# Varying a nanobody against phosphoribosyl-AMP cyclohydrolase

The target, phosphoribosyl-AMP cyclohydrolase from Actinomycetota: MNELEEGTRLTLDFDKLAGVAATGARVVPVVLQDAGSGEVLFIGYANDQALKATLEERIAVLWSTSRNELWRKGATSGDVLALVDVRVNCEQNSLLYLVDRTTGGACHTNLPSGEARPTCYYRSVTDETTLRHLLQ

The starting nanobody, numbered sequentially along its chain: EVQLVESGGGLVQPGGSLTLSCAASGFTVSDYYMAWYRQAPGKKRELVAGIFSGGFTFYMDSVKGRFTISRDNAKNSVYLQMNSLRAEDTAVYYCAATDLGVIPKRYWGQGTLVTVSS

Computed backbone of the complex, before any changes:
Amino acid sequence: MNELEEGTRLTLDFDKLAGVAATGARVVPVVLQDAGSGEVLFIGYANDQALKATLEERIAVLWSTSRNELWRKGATSGDVLALVDVRVNCEQNSLLYLVDRTTGGACHTNLPSGEARPTCYYRSVTDETTLRHLLQ
Amino acid sequence: EVQLVESGGGLVQPGGSLTLSCAASGFTVSDYYMAWYRQAPGKKRELVAGIFSGGFTFYMDSVKGRFTISRDNAKNSVYLQMNSLRAEDTAVYYCAATDLGVIPKRYWGQGTLVTVSS
Repeated sequence: MNELEEGTRLTLDFDKLAGVAATGARVVPVVLQDAGSGEVLFIGYANDQALKATLEERIAVLWSTSRNELWRKGATSGDVLALVDVRVNCEQNSLLYLVDRTTGGACHTNLPSGEARPTCYYRSVTDETTLRHLLQ
Repeated sequence: EVQLVESGGGLVQPGGSLTLSCAASGFTVSDYYMAWYRQAPGKKRELVAGIFSGGFTFYMDSVKGRFTISRDNAKNSVYLQMNSLRAEDTAVYYCAATDLGVIPKRYWGQGTLVTVSS
């Protein structure tokens, strides 16, 4: 069992953005949301290359800050996210990708059934140290 | 009121062809994101093909080269041409329309059954 992904202890990585900034990466956060259900799926990052690729290929393309390269979400697994629309927030410092989940999954983690989770937000923060897995 | 009525489903042999139709009313199909989904027994509904207001199309990998989505603005209709059908294409096919307003809203048809069987 992967304790980070499946456990009930809250261990947020507050160092993530400082680490990204230290590399000089020029990215904005991207929220991915299902265009049909409105469900928020996960958050990633995009630079100008990733945004250009997304608009040209009409699938969600992100920037991997850990690998310093384009990340075509689901290209290997077959769980690509078909692009429906791209929006910006008021100050233009974040993106929203409205997408269709092509296979129903959006996360690299799996339900107990073995199917890919439809969202990466499957745990609720119940207090400063504790997570609860959501039912249904 | 938005309404979507699918037709054209039926029984077809492997290797055969079918054309699905989706007649729309209450909106203009060229203004919406139009898509076909399918759901096989015991499986989740999956996106098959989509056509954007600007005309760009998307297909799932397993149907690329075999299926074609199109729209006819004069008839306010969307079509799915299905060629080289396989047993795994057996499913209920649904037409969907997504209004990409400030708060997106999706509308569904009732579905049409496609059975690929010898």

All structures and binding changes here are computed predictions, not laboratory measurements.

## Y33→R and F52→Y

Are Y33→R in CDR1 and F52→Y in CDR2 predicted to help or harm binding?

Result: Neither, really. R33 still rests against target V84 and replaces the hydrogen bond to target D100 with a salt bridge. Both new residues hydrogen-bond to the backbone of target L83, but lost packing at binder L47 and F58 may offset this. The starting nanobody remains the working design.

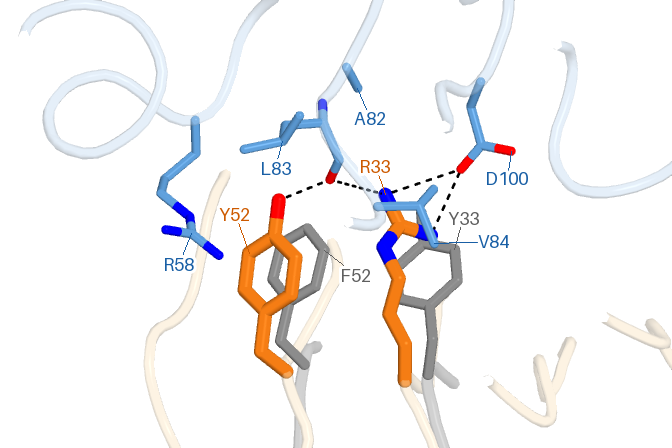
Y33→R and F52→Y, old side chains gray and new ones orange, with target R58, L83, V84 and D100 in blue. These views use one predicted model apiece and draw its polar contacts as dashes; the description keeps to bonds found in a majority of the models.

## R106→S

Is predicted binding better, worse or the same with R106→S in CDR3?

Result: Worse. The arginine lies against target G36 and forms a salt bridge with target D100. Serine has neither the reach nor the charge, which probably explains why this candidate cannot be placed reliably on the target. R106 stays.

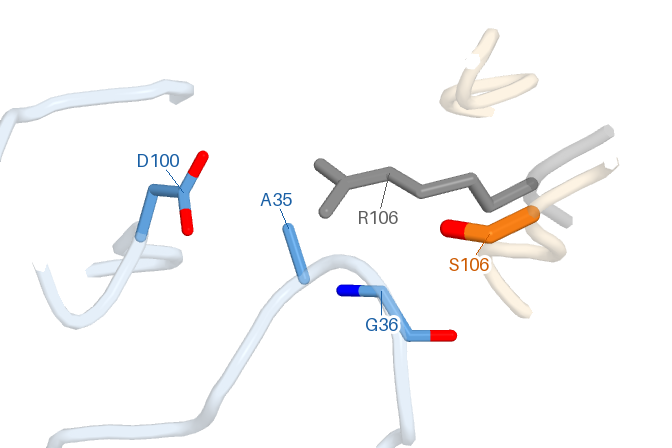
R106→S near target A35, G36 and D100.

## P104→W and R106→S

True or false: P104→W with R106→S, both in CDR3, boosts predicted affinity?

Result: False; predicted affinity goes down. No dependable binding geometry emerges. Replacing the proline that touches target L98 with bulky tryptophan apparently cannot make up for removing the arginine, and neither substitution is kept.

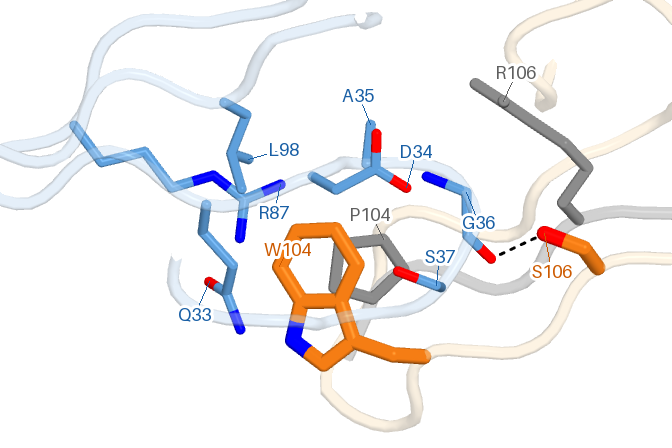
P104→W and R106→S near target A35, G36, R87 and L98.

## L100→Y and R106→L

Do the CDR3 substitutions L100→Y and R106→L compromise modelled binding?

Result: Yes, modelled binding is compromised, and the pair is dropped. Leucine cannot reproduce the arginine's salt bridge to target D100, a plausible cause. With the complex uncertain, the tyrosine's fit against target V84 cannot be judged.

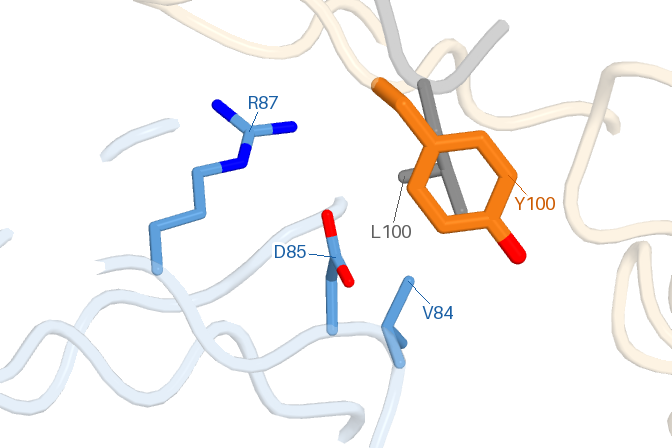
L100→Y beside target V84, D85 and R87.

## Y33→S and F56→Y

Do Y33→S in CDR1 and F56→Y in CDR2 weaken predicted binding?

Result: Yes, they do, so the working design stands. Its Y33 covers target V84 and D100, while its F56 leans on target R58. The candidate's placement is unclear, but serine may be too small to replace the ring.

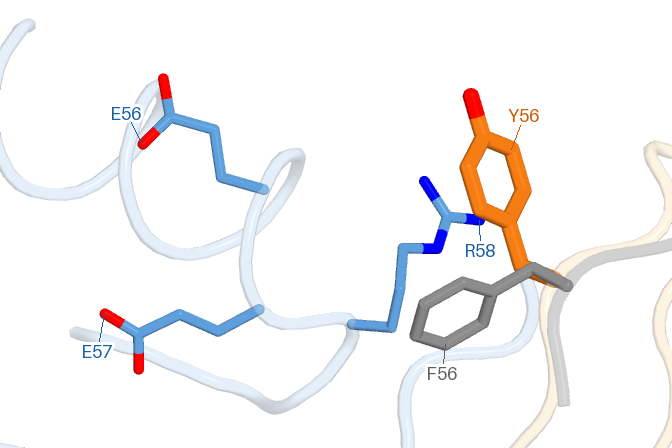
F56→Y near target E56, E57 and R58.

## F52→N and F56→G

Are F52→N and F56→G, both in CDR2, expected to help or harm binding?

Result: They help, and this becomes the working design. The contacts do not readily explain why. N52 gives up packing on target L83 and V84 and only grazes target R58, while G56 makes no lasting contact. Binder L100 gains contact with target D85, but binder Y33 loses its hydrogen bond.

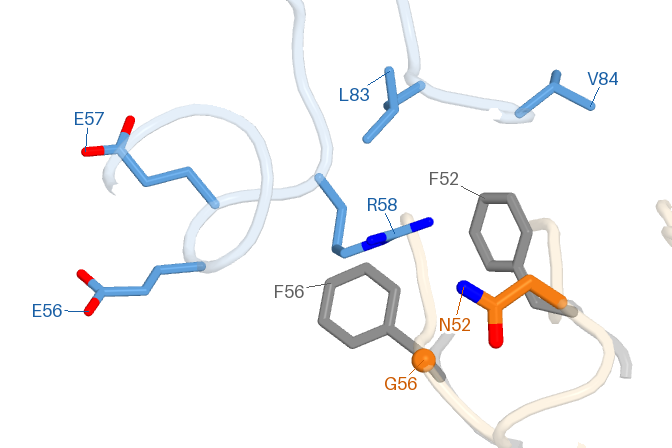
F52→N and F56→G near target R58, L83 and V84.

## L100→V and P104→E

With L100→V and P104→E in CDR3, is computed binding better, worse or the same?

Result: Far worse, with no trustworthy placement, so both are discarded. Valine may be too short to match leucine's packing on target V84 and D85, and glutamate puts a charge where proline meets hydrophobic target L98. Either could be responsible.

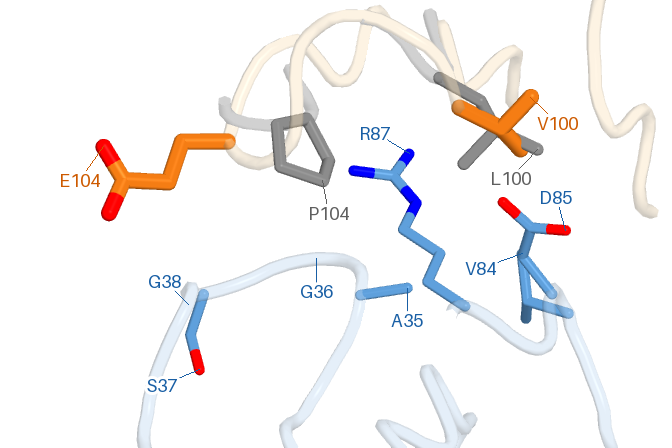
L100→V and P104→E, laid onto the earlier design's pose, near target G36, V84, D85 and R87.

## L100→F and R106→K

True or false: L100→F with R106→K raises expected affinity?

Result: False; expected affinity falls, and neither is retained. Lysine preserves the salt bridge to target D100. Phenylalanine still sits against target V84 and D85, but its backbone hydrogen bond to target R87 disappears, which may contribute to the decline.

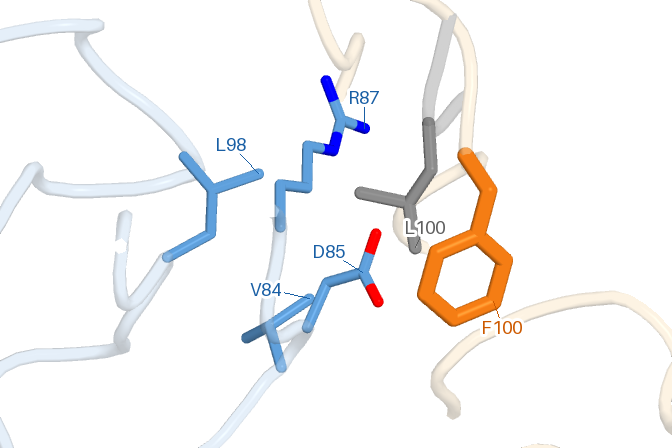
L100→F with target V84, D85, R87 and L98.

## Y33→W and L100→Y

Does combining Y33→W with L100→Y compromise predicted binding?

Result: It doesn't; predicted binding strengthens, and both join the working design. W33 stays against target V84 and restores a hydrogen bond to target D100, a dual role suited to tryptophan's broad ring and NH group. Binder Y100 keeps leucine's contacts.

Elsewhere, binder L47 gains a backbone hydrogen bond with target T102 and binder T98 meets target A35, while binder P104 leaves target L98. Neither substitution can take sole credit.

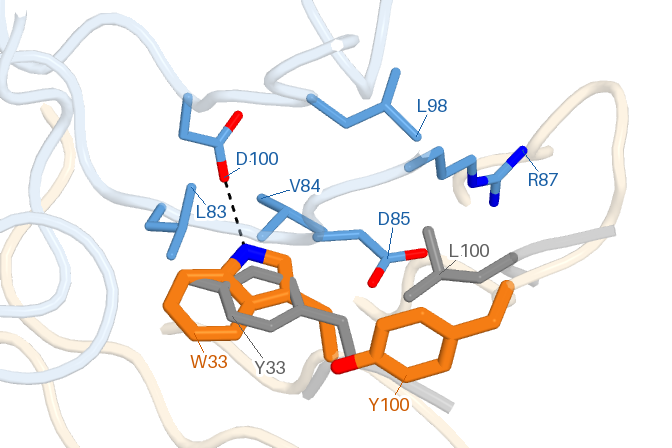
Y33→W and L100→Y with target V84, D85, R87 and D100.

## W33→M and V102→D

Do W33→M in CDR1 and V102→D in CDR3 weaken modelled binding?

Result: Yes, greatly, and both are rejected. No convincing complex emerges. Methionine cannot donate tryptophan's hydrogen bond to target D100, and aspartate might disturb the loop where valine's backbone bonds to target R87.

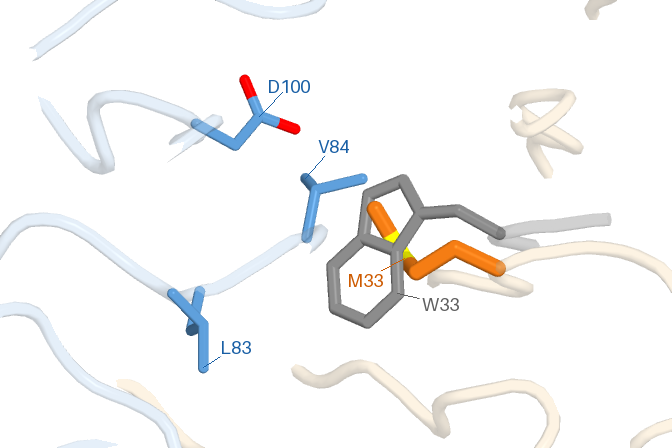
W33→M near target L83, V84 and D100.

## T98→M

Is T98→M in CDR3 predicted to help or harm binding?

Result: It harms it severely, leaving the nanobody's position unresolved. Threonine fits against target A35, and the longer methionine may crowd that spot. T98 stays.

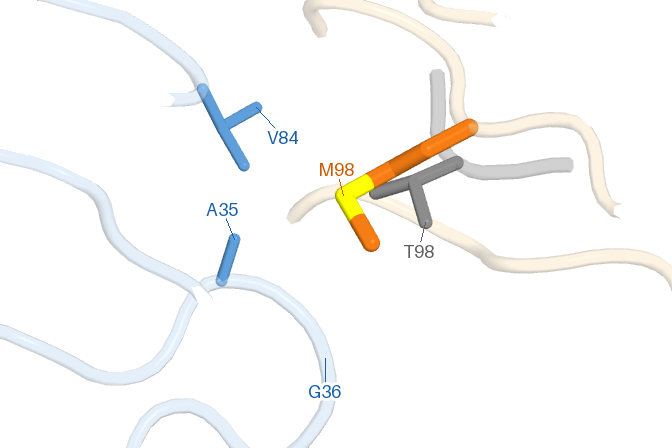
T98→M near target A35, G36 and V84.

## F58→Y

Is predicted binding better, worse or the same with F58→Y in CDR2?

Result: Worse, so phenylalanine remains. Both rings contact target I59, V80, A82 and T102, leaving no lost contact to blame. The added hydroxyl may be costly to bury in this largely nonpolar patch.

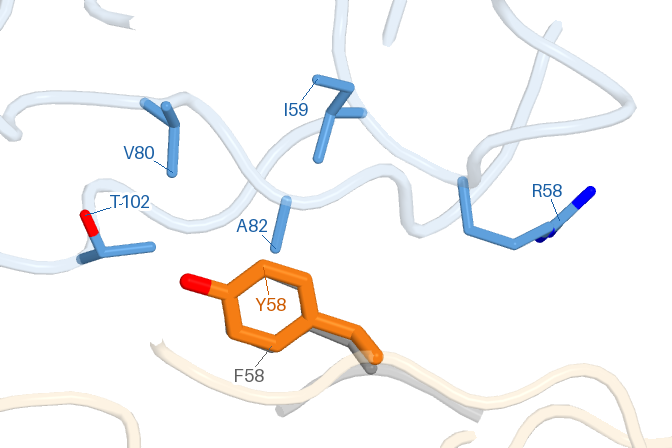
F58→Y among target I59, V80, A82 and T102.

## T57→E and Y100→L

True or false: T57→E in CDR2 with Y100→L in CDR3 boosts computed affinity?

Result: False; computed affinity drops, and the pair is set aside. Like threonine, E57 only brushes target R58. Leucine keeps tyrosine's contacts, and binder P104 regains target L98, so the contacts leave the drop unexplained.

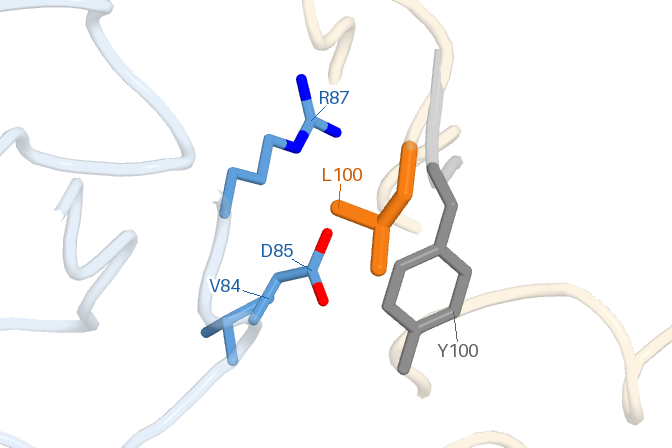
Y100→L beside target V84, D85 and R87.

## W33→S and T57→L

Do W33→S and T57→L compromise expected binding?

Result: Yes, badly, and neither is carried forward. The candidate has no reliable orientation. Since binder T57 hardly reaches target R58, losing the tryptophan against target V84 and D100 seems the likelier cause.

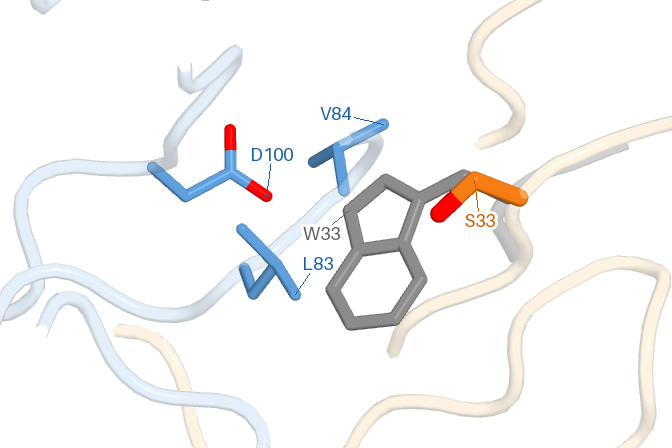
W33→S near target L83, V84 and D100.

## N52→W and R106→T

Do N52→W in CDR2 and R106→T in CDR3 weaken predicted binding?

Result: Yes, sharply, so the working design is unchanged. The complex is too uncertain to inspect, but threonine cannot form a salt bridge with target D100, and tryptophan's bulk could add to the trouble.

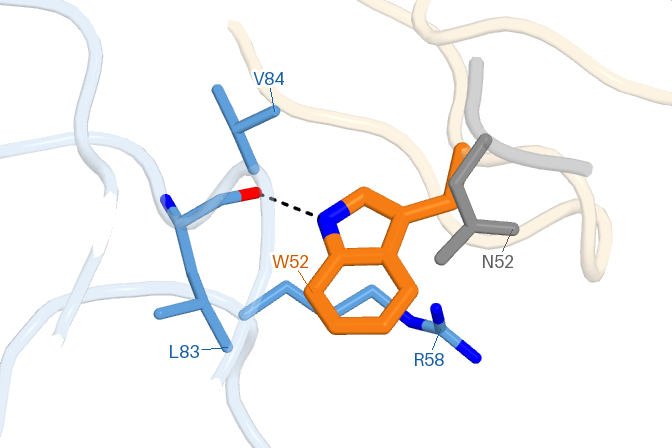
N52→W near target R58, L83 and V84.

## G54→D

Is G54→D in CDR2 expected to help or harm binding?

Result: It helps, and is kept. Where glycine has no stable contact, aspartate forms a salt bridge with target R58, the likely source of the gain. Binder N52 also picks up a hydrogen bond to the backbone of target L83, and binder Y37 settles against target D100.

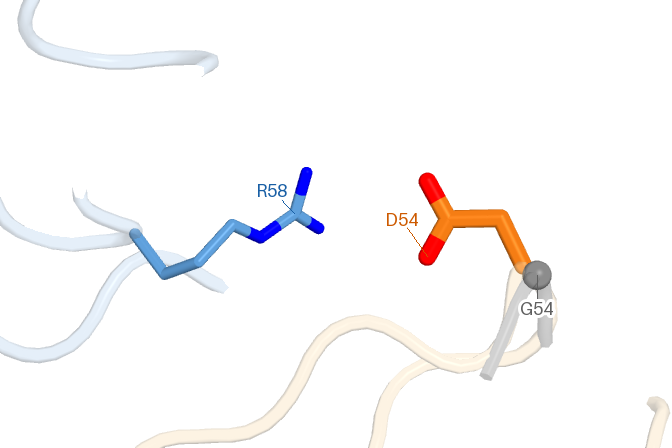
G54→D beside target R58.

## What this target wants from a binder

The best design overall carries Y33→W, F52→N, G54→D, F56→G and L100→Y. Its interface is modelled with confidence, and its predicted binding is far better than the starting nanobody's.

Its sequence: EVQLVESGGGLVQPGGSLTLSCAASGFTVSDYWMAWYRQAPGKKRELVAGINSDGGTFYMDSVKGRFTISRDNAKNSVYLQMNSLRAEDTAVYYCAATDYGVIPKRYWGQGTLVTVSS

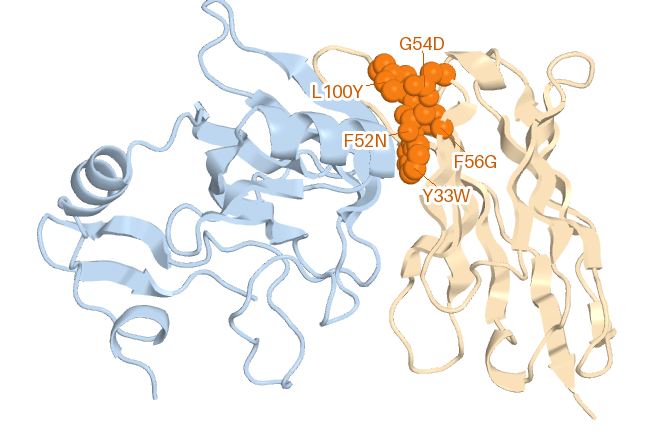
The whole final complex, target pale blue and binder pale orange, with side chains that differ from the start as orange spheres.

The predictions favor surrounding target D100 with hydrogen-bond donors and positive charge, supplied by binder W33, Y37 and R106. They also favor an acidic side chain at binder position 54, facing target R58.

For packing, they favor phenylalanine at binder position 58 on the nonpolar patch, compact threonine at 98, and the combination of W33 and Y100 over target V84. Binder L47 and P104 add contacts with target T102 and L98, respectively, while the backbone of binder residues 100–102 holds target R87. Larger is not always better: in CDR2, N52 with G56 outranks two phenylalanines.

The clearest things to avoid in the binder are serine at 106, methionine at 98 and tyrosine at 58, each unfavorable alone. Paired substitutions also argue, less directly, against other replacements of R106, serine or methionine at 33, and acidic residues at 102 or 104.